# Nanobody substitutions against a Bacillota helix-turn-helix regulator

A surface that mixes nonpolar side chains with charged groups and exposed backbone poses a chemical problem: a binder must cover the greasy parts without leaving buried polar atoms unpaired. Here that surface belongs to a helix-turn-helix transcriptional regulator from Bacillota, and the binder is a nanobody. All structures and binding effects below are computed, and only experiments could confirm them.

Target sequence: MLHSCFPERLKSLRQEKNMLQQDLAEHLKVSKSTISGWEVGRNQPNYDTLIELSIFFGVSVDYLIGRRNY

Starting nanobody: QVQLQESGGGLVQAGGSLRLSCAASGGTKFIFAMAWFRQAPGKAREFAAGITGNGAITDYEDSVKGRFTISRDNAKNTMYLQMNSLKPEDTAVYYCAAKVTAKLEGLFEEEKMDYWGKGTQVTVSS

The two are predicted to dock like this:
Amino acid sequence: MLHSCFPERLKSLRQEKNMLQQDLAEHLKVSKSTISGWEVGRNQPNYDTLIELSIFFGVSVDYLIGRRNY
Amino acid sequence: QVQLQESGGGLVQAGGSLRLSCAASGGTKFIFAMAWFRQAPGKAREFAAGITGNGAITDYEDSVKGRFTISRDNAKNTMYLQMNSLKPEDTAVYYCAAKVTAKLEGLFEEEKMDYWGKGTQVTVSS
């Protein structure tokens, strides 16, 4: 099961950059509630958004979804 | 406020090479993508090459594919365009552009670019 890693990894990456959820939402052109839902596991980003997050944070999509630890 | 400074333009004979640089400064914003656009005399400005901030996605206009190579040095916050096998048709003002919105939609579209450099002239003589 790979799905449980994304919420925690997203939150950690955002916090490492000292970003509020609103700050990240502005960069991705989504609502703050969308970020919140991702970080608590209520919703999942689509494939394009996973790629956008990987570019933004400088990590692999595999890291985001739990296939890699780096 | 992101500021973009191009360098490396000049005059070169056909078949020659040039390397353009675009240094980004002045901002705390993450640059999601950067691109080179060029405007030949009497023509509209057109996309030449683009690269994402992590270097993972690159794209080229068909007429430059195989001759131009885009790259990025994140430590220096600088984008490069290596231009080989230059032709007179490559004569143009080359502009550096940057996108800070983290969206793949319109990734290298001119109207989606948030910041622009002043341009550097490249002239290829026959």
């Amino acid at each position: 099961m790979l799905h449980s890693c994304f919420p925690e990894r997203l939150k950690s990456l955002r916090q490492e950059k000292n970003m509020l959820q609103q700050d990240l939402a502005e960069h991705l052109k989504v609502s703050k509630s969308t970020i919140s839902g991702w970080e608590v596991g209520r919703n999942q980003p689509n494939y394009d958004t996973l790629i956008e997050l990987s570019i933004f944070f400088g990590v692999s999509v595999d890291y985001l979804i739990g296939r890699r630890n780096y | 406020q992101v500021q973009l400074q191009e360098s490396g333009g000049g005059l070169v004979q056909a078949g020659g090479s040039l390397r353009l640089s675009c240094a980004a400064s002045g901002g705390t914003k993450f640059i999601f993508a950067m691109a080179w656009f060029r405007q030949a005399p009497g023509k509209a400005r057109e996309f030449a090459a683009g690269i994402t901030g992590n270097g993972a996605i690159t794209d080229y206009e068909d007429s430059v594919k195989g001759r131009f190579t885009i790259s990025r040095d994140n430590a220096k916050n600088t984008m490069y365009l290596q231009m080989n096998s230059l032709k007179p048709e490559d004569t143009a003002v080359y502009y550096c552009a940057a996108k800070v919105t983290a969206k793949l939609e319109g990734l290298f579209e001119e109207e989606k670019m948030d910041y622009w450099g002043k341009g550097t002239q490249v002239t290829v003589s026959s």

Numbering is sequential along each chain, with no antibody scheme, and residues belong to the binder unless assigned to the target. Each mutant is compared with the reference, the best design so far.

## 1. p.Lys99Arg/p.Ala102Val

In CDR3, Lys99 has no steady contact, while Ala102 forms a backbone-to-backbone hydrogen bond with target His27. The mutant is predicted to bind more tightly and becomes the reference.

Val102 keeps that bond and packs against target His27, Leu28, Glu52 and Phe56, while Arg99 finds no steady partner. Phe30 shifts from target Phe56 to target Met19 and His27, and Lys103 loses some packing. Added nonpolar burial at 102 is the likely benefit, though neither substitution is tested alone.

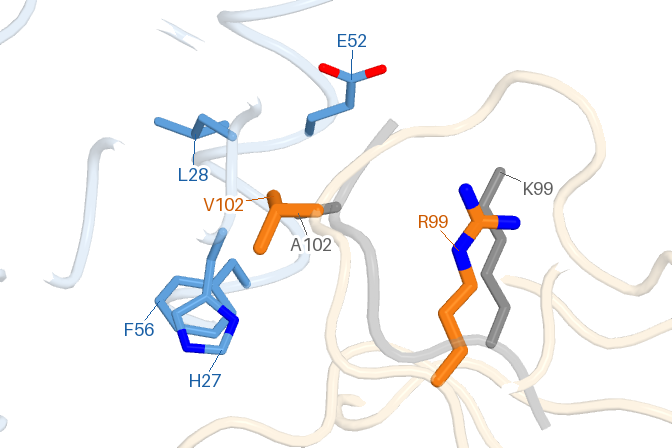
p.Lys99Arg/p.Ala102Val, with old side chains gray, new ones orange, and target His27, Leu28, Glu52 and Phe56 blue. The close-ups each come from a single predicted structure, whose polar contacts are dashed; the text goes by what most predictions agree on, which may be fewer bonds.

## 2. p.Lys29Asp/p.Leu104Asn

Lys29 in CDR1 hydrogen-bonds to the backbone of target Lys17 and Asn18. Leu104 in CDR3 lies against target Ile51, Glu52 and Ile55, its backbone bonding to that glutamate. The modelled interface deteriorates sharply, leaving no reliable binding pose. Charge reversal and lost nonpolar surface could each contribute.

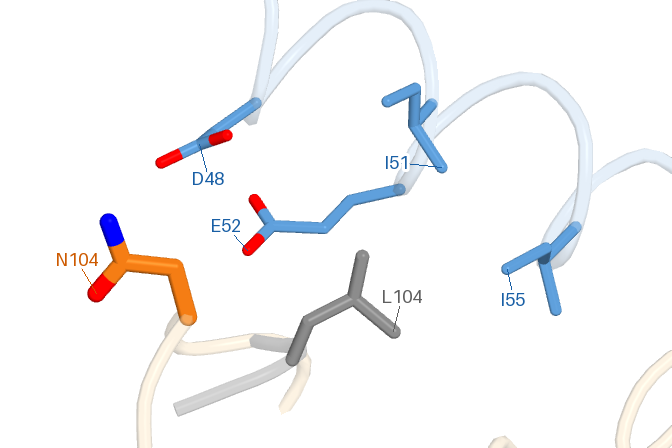
p.Leu104Asn overlaid on the reference pose, with target Asp48, Ile51, Glu52 and Ile55.

## 3. p.Phe32Trp

Phe32 in CDR1 rests against target Ile55 and Phe56. With tryptophan, the nanobody is predicted to bind far more weakly and cannot be placed with confidence. The double ring is probably too bulky here.

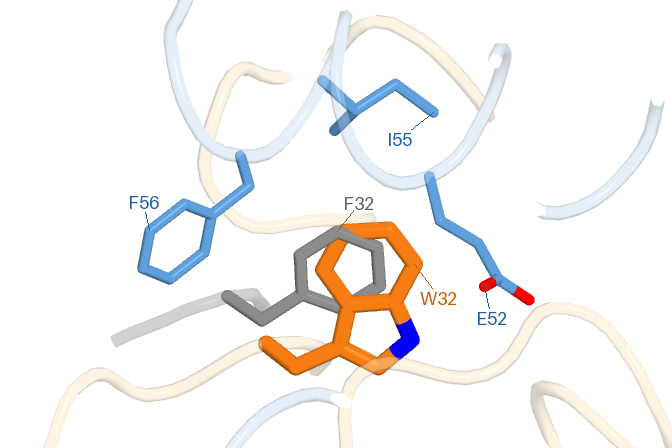
p.Phe32Trp beside target Glu52, Ile55 and Phe56.

## 4. p.Thr52Gly/p.Val102His

Thr52 in CDR2 touches target Ile55, and Val102 sits among target His27, Leu28, Glu52 and Phe56. Predicted binding is much weaker, with no dependable pose. A polar ring may fit poorly at 102, or removing the side chain at 52 may loosen CDR2.

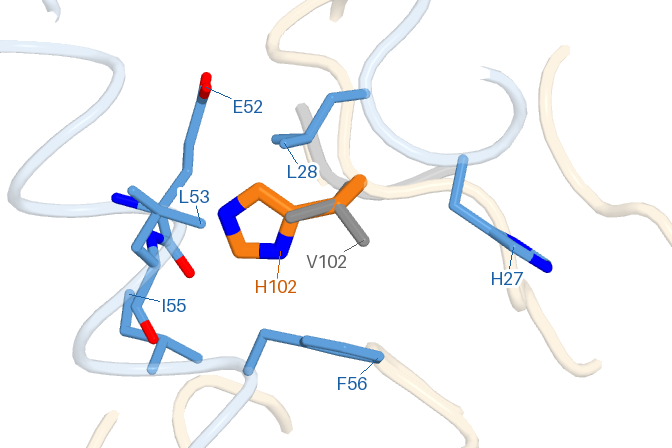
p.Val102His overlaid on the reference pose, near target His27, Leu28, Glu52 and Phe56.

## 5. p.Lys29Val

Valine replaces the lysine that bonds to the backbone of target Lys17 and Asn18. The modelled interface deteriorates. Val29 makes no steady contact, and Val100 loses its hold on target His27, although Phe30 regains target Phe56. Valine presumably lacks the reach and the side-chain hydrogen-bond donor that the target loop favors.

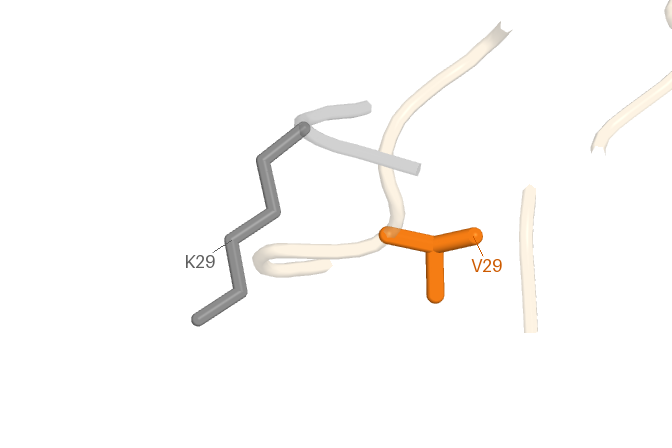
p.Lys29Val, with the reference overlaid on the new pose and no target residue close enough to draw.

## 6. p.Phe32Tyr

This substitution adds a hydroxyl to the ring that meets target Ile55 and Phe56. The mutant is predicted to bind much more weakly. Tyr32 keeps both contacts, while Lys29 loses its bond to target Asn18. Burying the hydroxyl may be costly, but the contacts hardly explain so large an effect.

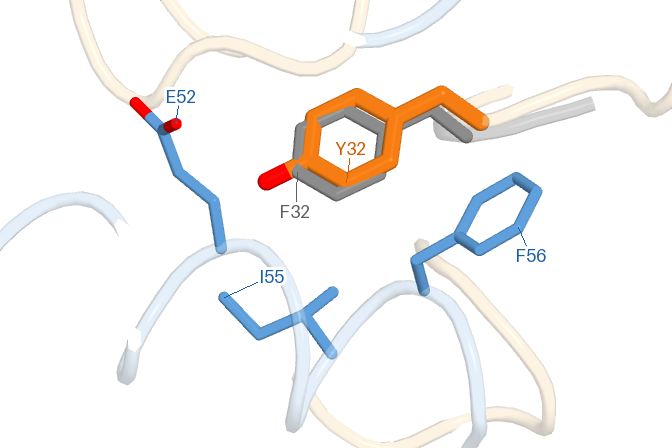
p.Phe32Tyr beside target Glu52, Ile55 and Phe56.

## 7. p.Phe30Asn/p.Leu104Lys

Phe30 in CDR1 covers target Met19, Asp23 and His27, and Leu104 covers target Ile51, Glu52 and Ile55. The modelled interface deteriorates severely, and no convincing pose emerges. Both substitutions make a nonpolar contact residue polar, which probably reduces the drive to bury it.

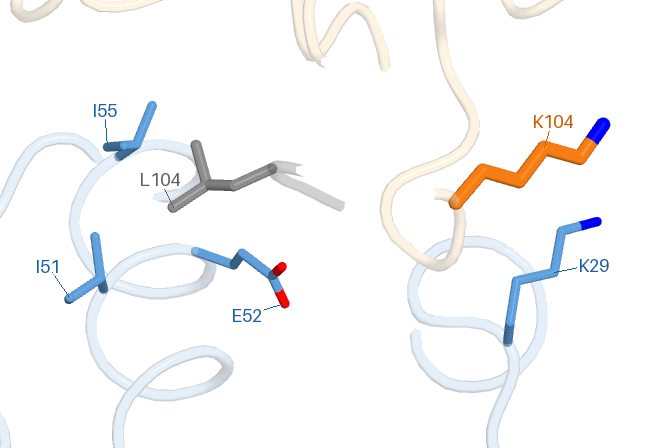
p.Leu104Lys overlaid on the reference pose, with target Lys29, Ile51, Glu52 and Ile55.

## 8. p.Phe32Leu

Leucine replaces the ring lying against target Ile55 and Phe56. Binding is predicted to be far weaker, and the nanobody's placement is uncertain. Hydrophobicity alone seems insufficient, perhaps because a shorter, forked side chain cannot fill the same space.

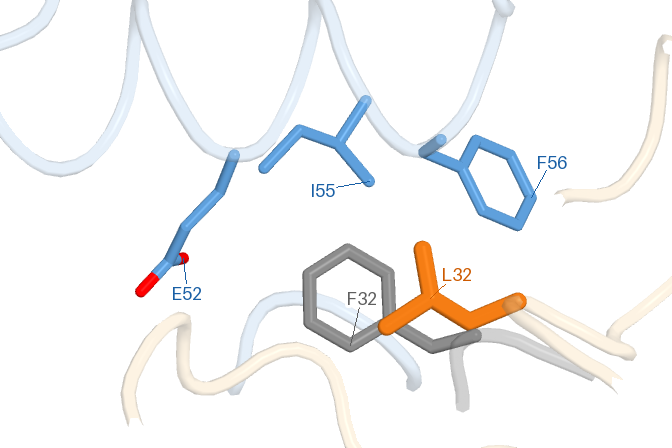
p.Phe32Leu beside target Glu52, Ile55 and Phe56.

## 9. p.Phe30His/p.Leu104Tyr

Polar aromatics replace Phe30, on target Met19, Asp23 and His27, and Leu104, on the target helix around Glu52. The modelled interface deteriorates greatly, without a trustworthy pose. Histidine may be too polar or tyrosine too large; the pair cannot distinguish these causes.

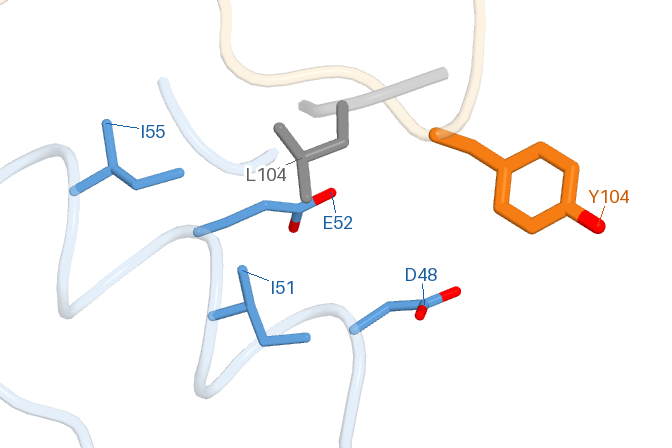
p.Leu104Tyr overlaid on the reference pose, with target Asp48, Ile51, Glu52 and Ile55.

## 10. p.Thr101Val/p.Val102Ile

In CDR3, Thr101 touches target Lys29, and Val102 contacts target His27, Leu28, Glu52 and Phe56. The modelled interface improves, and both substitutions carry forward.

The contact partners stay the same. Val101 swaps a hydroxyl for a methyl, which may suit the hydrocarbon stem of the target lysine. Ile102 adds a carbon while keeping its beta branch, plausibly filling the space better. Either could account for the gain.

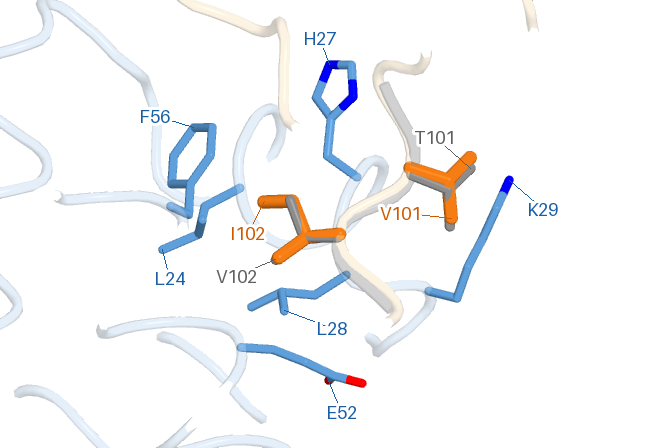
p.Thr101Val/p.Val102Ile among target His27, Leu28, Lys29, Glu52 and Phe56.

## 11. p.Val101Tyr/p.Ile102Leu

Val101 leans on target Lys29, and Ile102 spans target His27, Leu28, Glu52 and Phe56. This mutant is predicted to bind far more weakly. Tyr101 keeps its partner, but Leu102 loses target Glu52, which forms a salt bridge with Lys103. Binder Lys29 also loses its bond to target Lys17. Altered branching at 102 or bulk at 101 may disturb the fit.

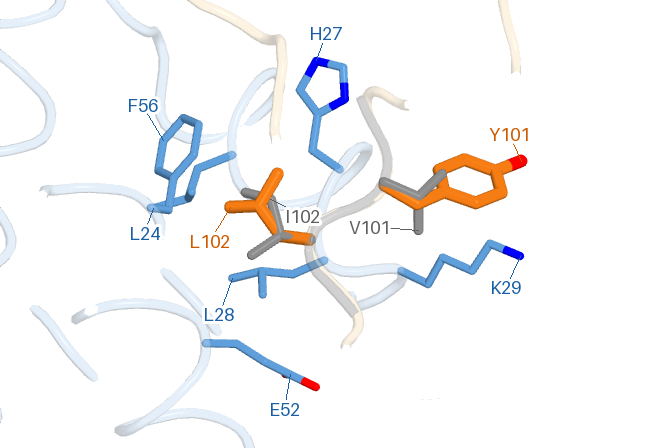
p.Val101Tyr/p.Ile102Leu among target His27, Leu28, Lys29, Glu52 and Phe56.

## 12. p.Phe32Leu/p.Leu104Ala

Phe32 touches target Ile55 and Phe56, while Leu104 touches target Glu52 and Ile55. Shrinking both makes the modelled interface deteriorate sharply, with no credible pose. Leu32 does this alone in mutant 8, so the effect of Ala104 remains unknown.

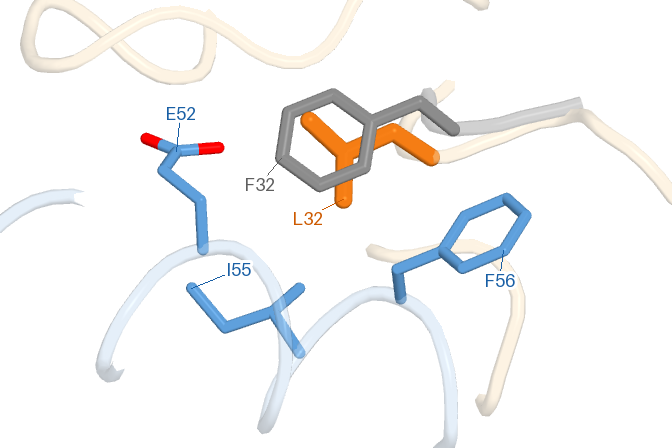
p.Phe32Leu in the double mutant, with target Glu52, Ile55 and Phe56.

## 13. p.Asn54Gly/p.Ile57Glu

In CDR2, Asn54 meets target Gly58, and Ile57 meets target Ile55. Weaker binding is predicted. Gly54 only grazes target Ile55, Phe56 and Gly58, while Glu57 stays against target Ile55. The cost may come from lost packing or from placing a charge beside a nonpolar side chain.

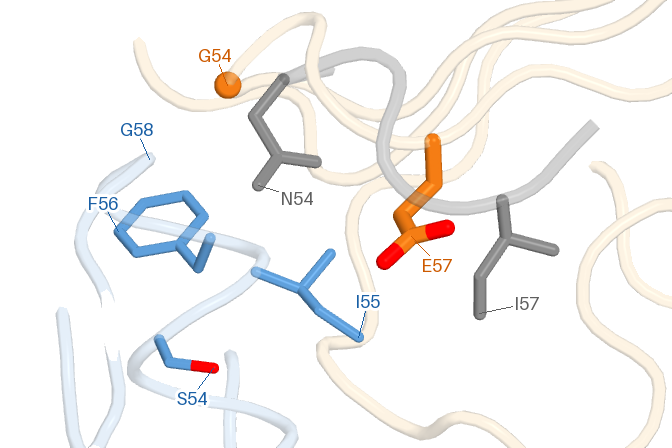
p.Asn54Gly/p.Ile57Glu near target Ser54, Ile55, Phe56 and Gly58.

## 14. p.Phe32Met/p.Leu104Ile

Phe32, on target Ile55 and Phe56, changes together with Leu104, on target Glu52 and Ile55. Predicted binding is about the same, and the reference stays. Met32 retains the ring's partners, and Ile104 packs against target Asp48, Ile51 and Glu52 with its backbone bond intact. Flexible methionine may adapt where leucine cannot, although Ile104 could be compensating.

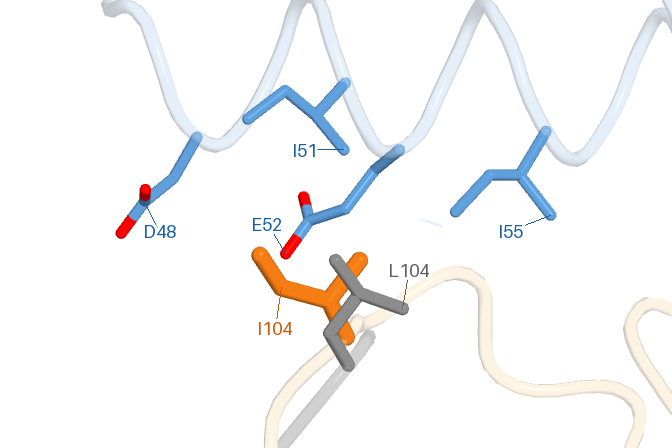
p.Leu104Ile beside target Asp48, Ile51, Glu52 and Ile55.

## 15. p.Lys29Trp/p.Ile102Asn

Lys29 bonds to target Lys17 and Asn18, and Ile102 nestles among target His27, Leu28, Glu52 and Phe56. The mutant is predicted to bind much more weakly, and its pose is unresolved. Losing the lysine amine and putting an amide in a largely nonpolar space are both plausible causes.

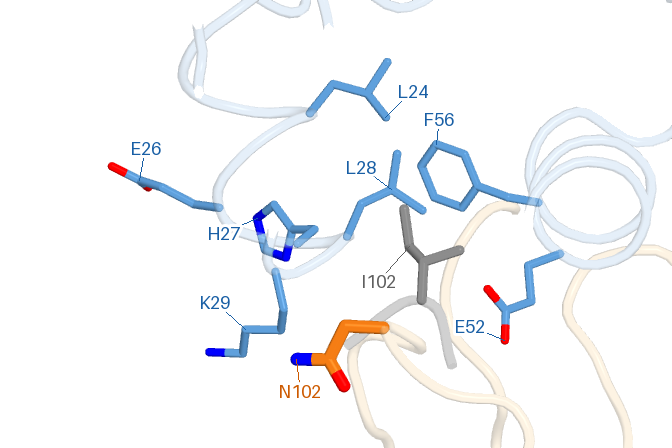
p.Ile102Asn overlaid on the reference pose, near target His27, Leu28, Glu52 and Phe56.

## 16. p.Asn54Phe

Asn54 contacts only target Gly58, just past the end of a helix. With phenylalanine, the modelled interface improves, giving a new reference. Phe54 keeps that contact and also reaches target Phe57. This substitution stands alone, so the gain belongs to it, probably because the broad ring covers more surface than the small amide.

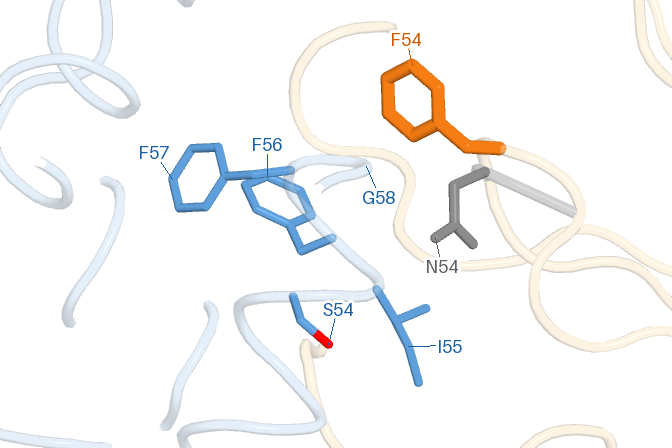
p.Asn54Phe beside target Ser54, Ile55, Phe56, Phe57 and Gly58.

## 17. p.Glu111Asp

Glu111 in CDR3 has no steady target contact. The modelled interface is about as favorable as before, and the reference is retained. Asp111 is equally unengaged, which likely explains the neutral result, although Ala56 loses contact with target Ile55.

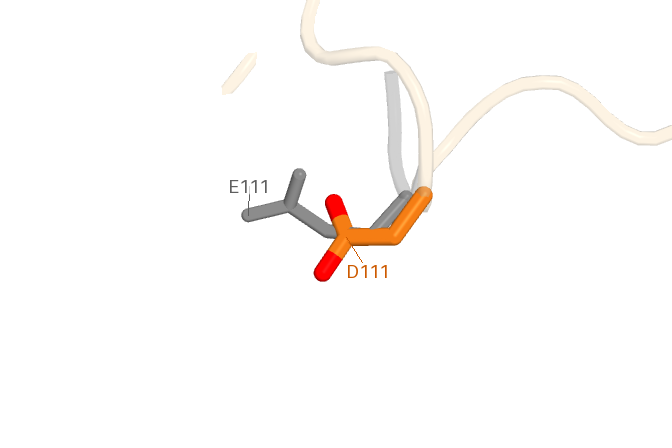
p.Glu111Asp, with no target residue close enough to draw.

## 18. p.Val100Ile/p.Lys103Arg

In CDR3, Val100 touches target His27, and Lys103 hydrogen-bonds to the backbone of target Leu28. The mutant is predicted to bind more weakly. Both contacts persist, Ile100 adds a backbone hydrogen bond to target His27, and Arg103 adds a salt bridge with target Glu52. Ala56 loses target Ile55, but overall the contacts do not explain the decline.

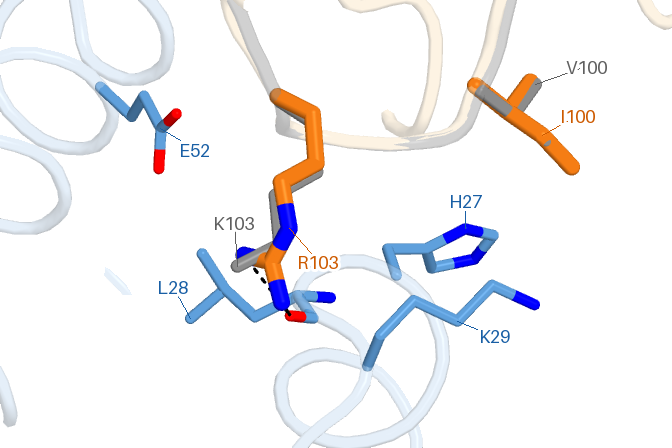
p.Val100Ile/p.Lys103Arg near target His27, Leu28, Lys29 and Glu52.

## What the target favors

The best design is mutant 16, which carries p.Lys99Arg/p.Thr101Val/p.Ala102Ile/p.Asn54Phe relative to the start. It is predicted to bind far more tightly than the starting nanobody, with a confidently modelled interface.

Final sequence: QVQLQESGGGLVQAGGSLRLSCAASGGTKFIFAMAWFRQAPGKAREFAAGITGFGAITDYEDSVKGRFTISRDNAKNTMYLQMNSLKPEDTAVYYCAARVVIKLEGLFEEEKMDYWGKGTQVTVSS

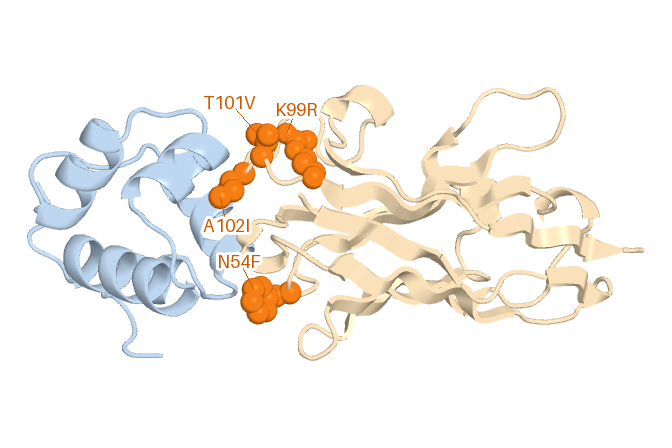
The final complex, with the target pale blue, the binder pale orange, and side chains that differ from the start as orange spheres.

The predictions favor closely fitted nonpolar side chains around target Leu28, Ile55 and Phe56: beta-branched isoleucine at binder position 102, phenylalanine at 32 and leucine at 104. Met32 with Ile104 is a comparable alternative. Phe54 extends the contact to target Phe57, while Phe30 and Val101 cover target His27 and Lys29, respectively. The preferences at 30, 101, 102 and 104 rest on paired substitutions and are less certain.

The favored hydrogen bonds involve backbone atoms, linking binder Lys29 to target Lys17 and Asn18, and binder residues 102 to 104 to target His27, Leu28 and Glu52. The predictions argue against removing binder Lys29, placing tryptophan, tyrosine or leucine at 32, or making the nonpolar contact residues polar. An added salt bridge to target Glu52 does not by itself signal a better modelled interface.